Researcher: A phenylalanine in a helix of the DNA-binding protein G5P sits at the site facing this 74-residue minibinder.

The target is MANLIIEIREGDSVRTQSGTSNRTGKPYSIRKQEGWFHSKTEPYPSKVELNLADNQPPYAPGMYQIDFDQSVFVDRYNSLQLGRLQLQRQAPKEVSKAS

The starting binder is MSEFEEEFIEELYRWAKRNYGISYSETLEVFERMLERLLRRAGSSNMNISLNELFDEFEEEVEEYLEERRREES

Co-folded model of the target and the binder:
């Protein structure tokens, strides 16, 4: 299992990118949620933008890993693609105060 | 359905073992490193990468991983 962690922080914004499609002329609206990708090779997490599906609620704060089954689709040429990454909640890691 | 990741990694492992002699656990480490690199490069969850392209990226990471191992041995 890949040990790649994406963190959703409390208070991080969910924003909407909207406009008119140049291809179809129709309005579009894409909701984007800020996430933080944690790397074993770097001490600081990197910001990653999570594109939400139209009917998808924002991710609750917590630690997540990639759900590959939900992220893969078959394109119109019968080729497998890794598309919009979907996340699955991981059990929260306990952070204890020193007593 | 979670089996897609498992089957894809198994395919990567068979190829990597045959061509480079690396272990299953090494294959997992390299796969994770490749994903980290791709996510950092993209900055977004919208990857839109074919599995053939992903395989190419994996091979590149295998070679970098082995180069690091050789330097550590010196």

Modeller: Every structure and outcome here is computed, with no laboratory measurement behind it. The binder's first two helices meet that phenylalanine, target F68, while a loop and short strand follow the target's backbone around L82.

Researcher: True or false: E32D would boost the binder's affinity.

Modeller: False; predicted affinity stays level. In the second helix, the shorter aspartate keeps the hydrogen bond to target N3's backbone and touches A2, but loses the salt bridge to K40. The starting design stays.

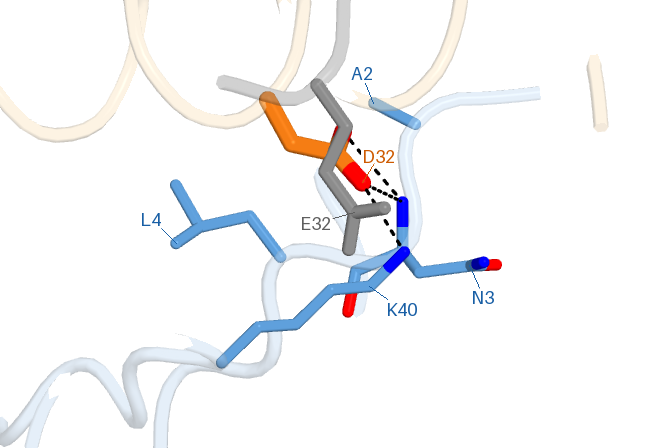
E32D beside target A2, N3 and K40, with the old side chain gray, the new one orange and target residues blue. The close-ups each come from a single predicted structure, whose polar contacts are dashed; the discussion ignores those that don't recur across predictions.

Researcher: How does F4Y+E5L+L28H+G43V alter the interaction?

Modeller: The predicted interaction is diminished. Originally, binder F4 and E5 cover target F68, L28 grazes M1, and G43 pairs with E49's backbone. The mutant cannot be placed reliably, so its contacts explain nothing. It is dropped.

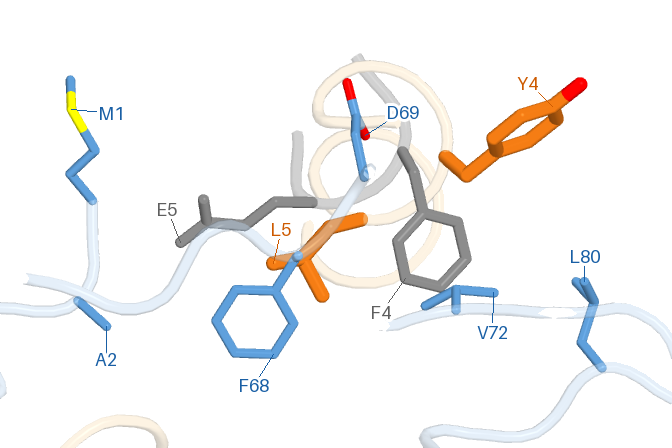
F4Y and E5L, overlaid on the earlier pose, near target F68, D69 and V72.

Researcher: Tell me whether S45Q affects binding.

Modeller: It doesn't appear to in the prediction. The longer loop side chain reaches target R84 and L85, but the hydrogen bonds to E49 go, perhaps an even trade. Serine stays.

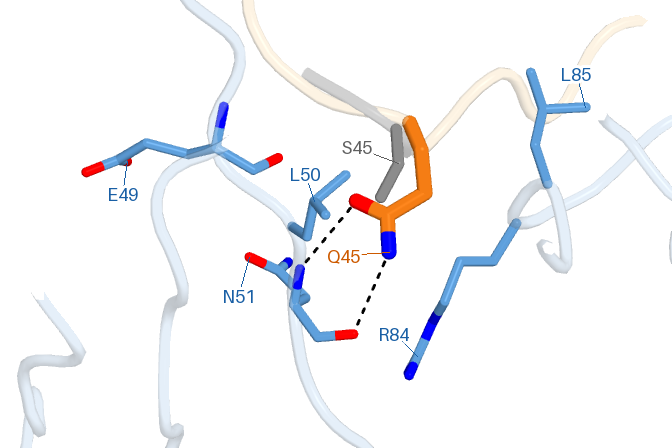
S45Q among target E49, L50, R84 and L85.

Researcher: Does L28R+E32D+E36Q+L39S weaken binding?

Modeller: Yes, it is predicted to, and it is discarded. All lie in the second helix, where L39 rests against target L4, F37 and L85. Serine would suit that oily patch poorly, but without a dependable pose this is only inference.

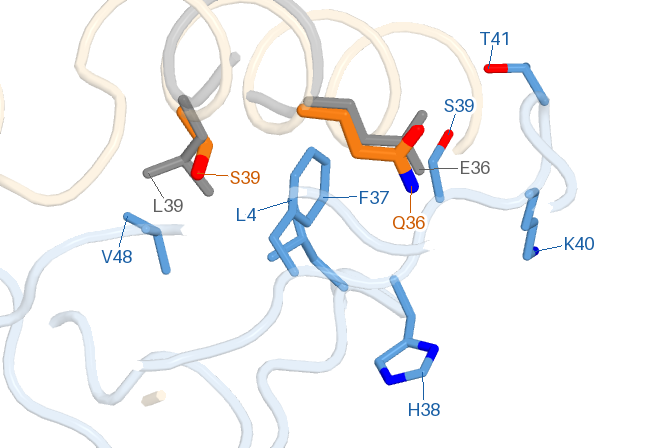
E36Q and L39S, overlaid on the earlier pose, near target L4, F37 and S39.

Researcher: Explain briefly how N46D changes binding.

Modeller: It boosts predicted binding. The loop asparagine only brushes the target, whereas aspartate forms a salt bridge with R84 and a hydrogen bond with N51. Placing an acid beside that arginine probably outweighs the hydrogen bonds lost elsewhere. This becomes the best design so far.

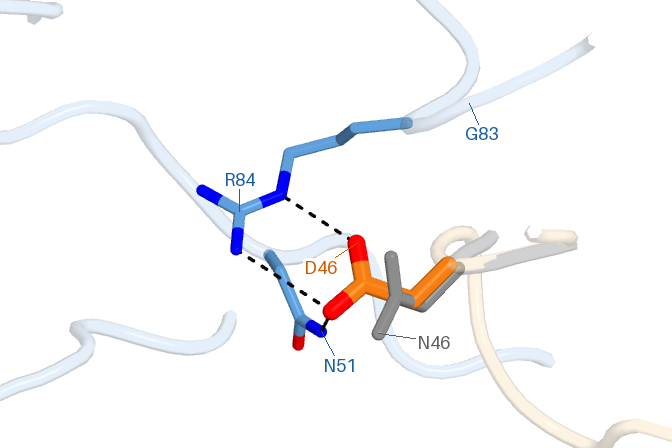
N46D beside target N51, G83 and R84.

Researcher: What does L28V+E36D+S45G+I49T do to the strength of the complex?

Modeller: It weakens the modelled complex, so it is not kept. Binder D36 retains target F37 but loses L4 and S39, G45 loses L50 and N51, and T49 stops nestling against L82. V28 hardly reaches the target. The backbone pairing at 45 and 49 survives, suggesting that side chains matter too.

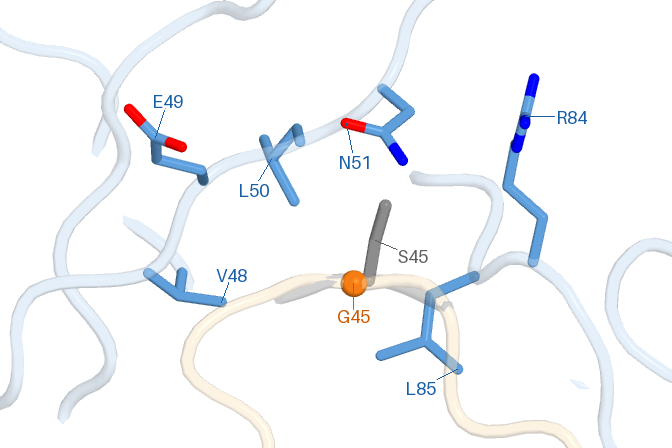
S45G near target E49, L50, N51 and L85.

Researcher: True or false: M1I+E36Q+R40H+G43S would boost affinity.

Modeller: False; predicted affinity goes down. Binder Q36 still bonds to target S39 but leaves L4, and H40 only skims F37, which arginine lay against. Binder position 1 stays peripheral, and S43 keeps its backbone bond. Thinner cover of the L4 and F37 patch may be responsible. The N46D design stands.

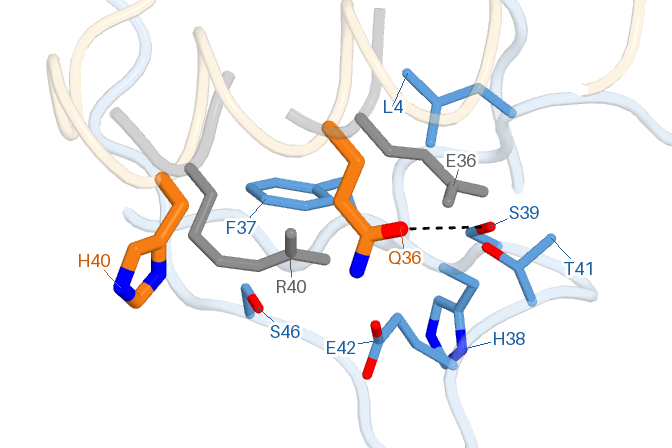
E36Q and R40H near target L4, F37 and S39.

Researcher: State how L51F alters the interaction.

Modeller: It leaves the predicted interaction essentially unaltered. In the third helix, the ring keeps leucine's hold on target L80 and adds V72, Q81 and L82, while binder F4 loses F68. Extra bulk seems tolerated without being rewarded, so leucine stays.

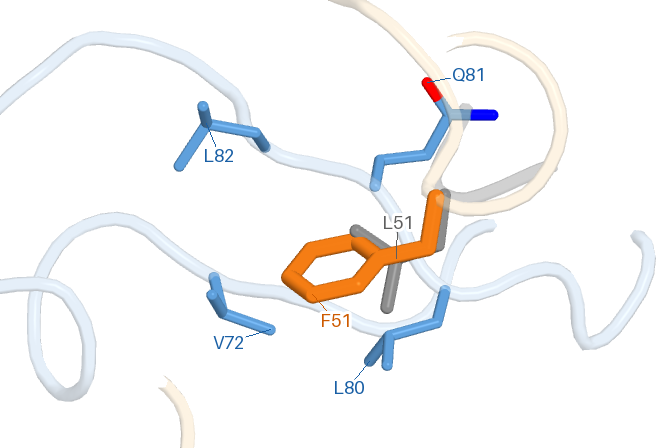
L51F among target V72, L80, Q81 and L82.

Researcher: Does R40I affect how the binder binds?

Modeller: Not noticeably in the model. Isoleucine leans on target F37 as arginine does, suggesting that this contact needs a hydrocarbon surface more than a charge. It is not carried forward.

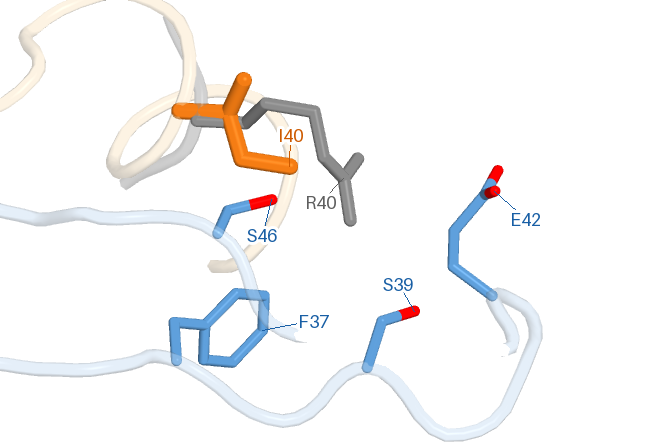
R40I beside target F37 and S39.

Researcher: Does L39A+L51K weaken binding?

Modeller: Yes, predicted binding falls sharply, and the mutant is set aside. Binder L39 ordinarily contacts target F37 and L85, and L51 contacts L80. Shrinking one leucine and charging the other plausibly spoils both hydrophobic contacts, though no trustworthy pose emerges to show it.

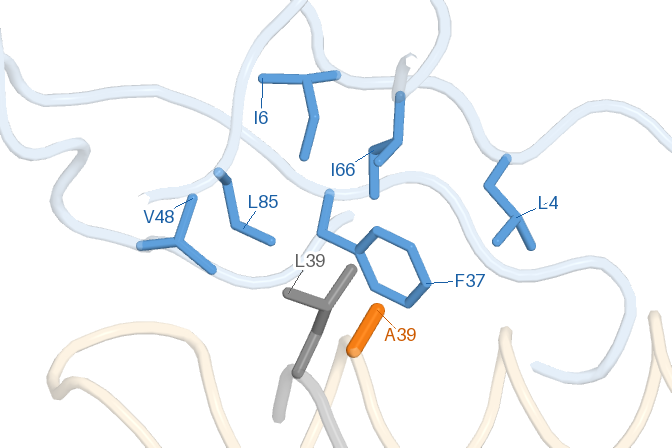
L39A near target L4, F37 and L85.

Researcher: How does M1I+F4I+E5Q+F8G change binding?

Modeller: It severely erodes predicted binding, so it goes no further. Binder F4, E5 and F8 all meet target F68 beforehand. Glycine removes a ring and may loosen the first helix, but the mutant's placement is too uncertain to single out a cause.

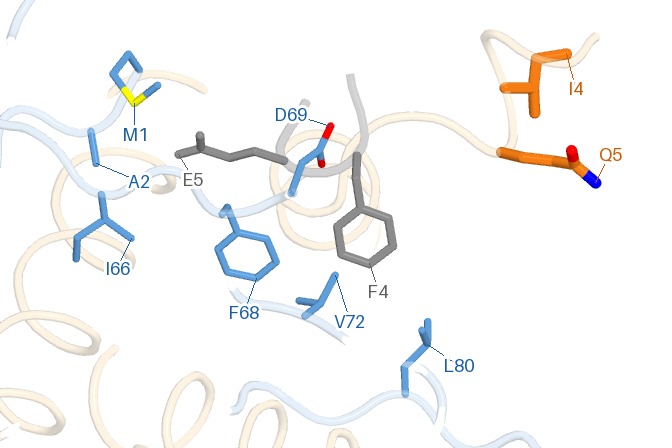
F4I and E5Q, overlaid on the earlier pose, near target F68, D69 and V72.

Researcher: What does E32D+M47L do to the complex?

Modeller: It strengthens it in the prediction, giving a new best design so far. Binder D32 trades the salt bridge with target K40 for contact with A2 and a bond to N3's backbone. In the loop, L47 keeps G83 and L85 but gives up L82. E32D alone was neutral in the starting design, so M47L or the combination may matter; the contacts don't settle it.

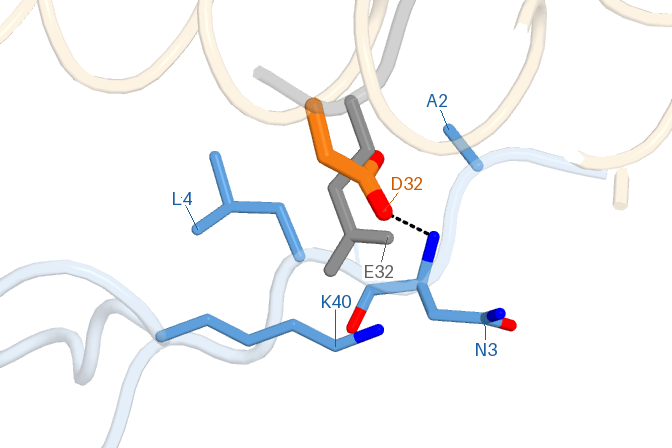
E32D near target A2, N3 and K40.

Researcher: True or false: E5M+F31L would raise affinity.

Modeller: False; computed affinity drops, and neither substitution is kept. Binder M5 still touches target F68 but cannot make glutamate's hydrogen bond to A2's backbone. The smaller L31 loses the ring's contacts with A2 and F68. Either loss could account for it.

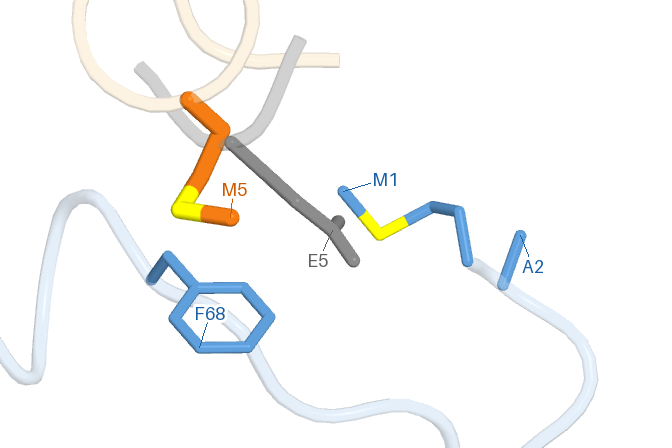
E5M beside target M1, A2 and F68.

Researcher: How does F4I+F31W+S44I+L47Y alter the interaction?

Modeller: The modelled interaction is greatly diminished, and the mutant is dropped. Binder I4 keeps target F68 but loses V72 and L80, and W31 loses A2. I44 leaves E49, Y47 loses G83 and L85, and G43's backbone bond to E49 also goes. The bulkier residues may be pushing the loop out of position.

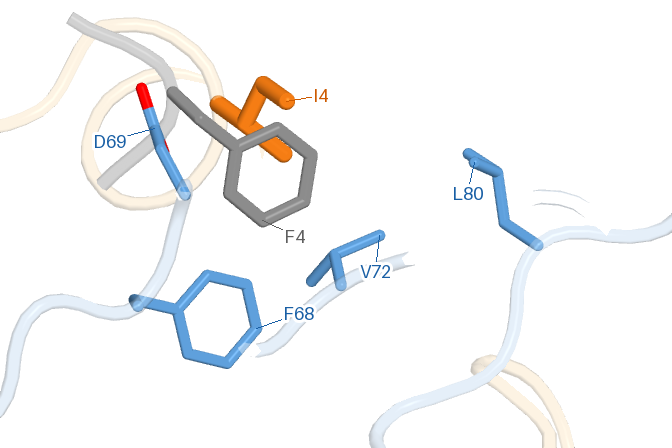
F4I near target F68, D69, V72 and L80.

Researcher: Tell me whether F4R+E5S+E36Q+L51T affects binding.

Modeller: It seems to: predicted binding weakens dramatically. Binder R4 abandons target F68 and L80, and S5 loses the bond to A2, while Q36 and T51 keep their predecessors' partners. A charged side chain facing a hydrophobic patch is a likely culprit, though it is not isolated. The mutant is not kept.

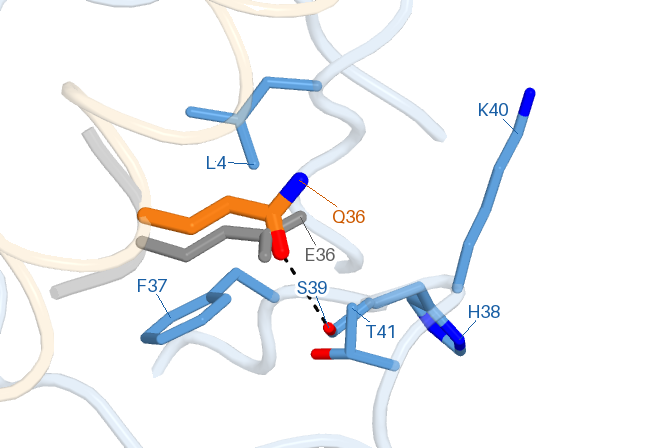
E36Q near target L4, F37 and S39.

Researcher: Does E3S+F4P+L12A+S45Q weaken binding?

Modeller: No, it strengthens predicted binding and is carried forward. Binder S3 hydrogen-bonds to target D69, replacing an acid that may have repelled it. P4, whose ring suits the start of a helix, lies against D69 and V72, giving up F68 and L80. Position 12 stays clear of the target. Q45 loses E49 but spreads over L50, N51, R84 and L85. S45Q alone was neutral earlier, and no single substitution can take the credit.

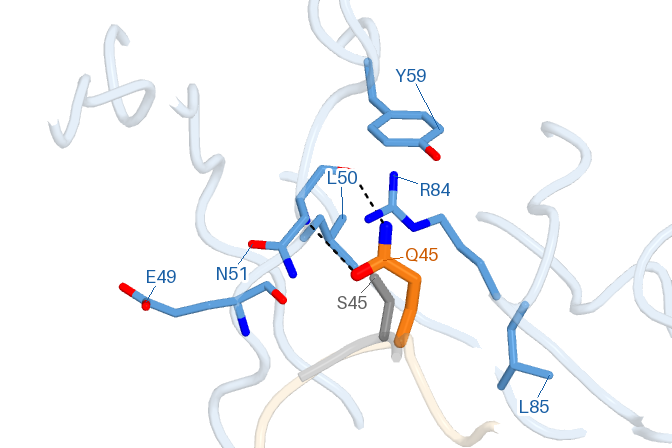
S45Q among target L50, N51, R84 and L85.

Researcher: Which design is best overall?

Modeller: That one, carrying E3S+F4P+L12A+E32D+S45Q+N46D+M47L. It is predicted to bind far better than the start, with a confidently modelled interface.

Its sequence is MSSPEEEFIEEAYRWAKRNYGISYSETLEVFDRMLERLLRRAGSQDLNISLNELFDEFEEEVEEYLEERRREES

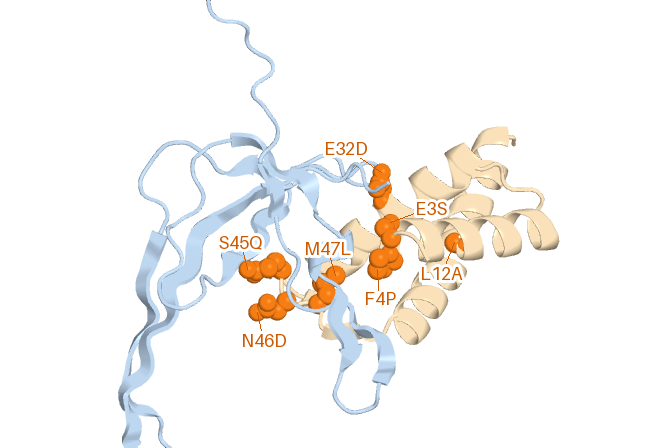
The final complex, with the target pale blue, the binder pale orange and side chains changed from the start as orange spheres.

Researcher: What does this target want from a binder?

Modeller: The predictions favor hydrophobic cover joined to backbone pairing. Binder F31 covers target F68, L39 meets L4, F37 and L85, and I49 and L51 meet L82 and L80. Position 40 accepts arginine or isoleucine against F37. Position 4 can be phenylalanine or, alongside its accompanying substitutions, proline, so a large aromatic is not essential.

The loop and strand should keep their backbone bonds to target E49 and L82 through L85. Among polar contacts, the clearest case is aspartate at binder 46 facing R84. The favored design also has serine at 3 by target D69, and glutamates at 5 and 36 bonding to A2 and S39.

Avoid small or charged replacements for binder L39 and L51, arginine at 4, and extra bulk at 44 and 47. These warnings come from combined substitutions, so each remains tentative.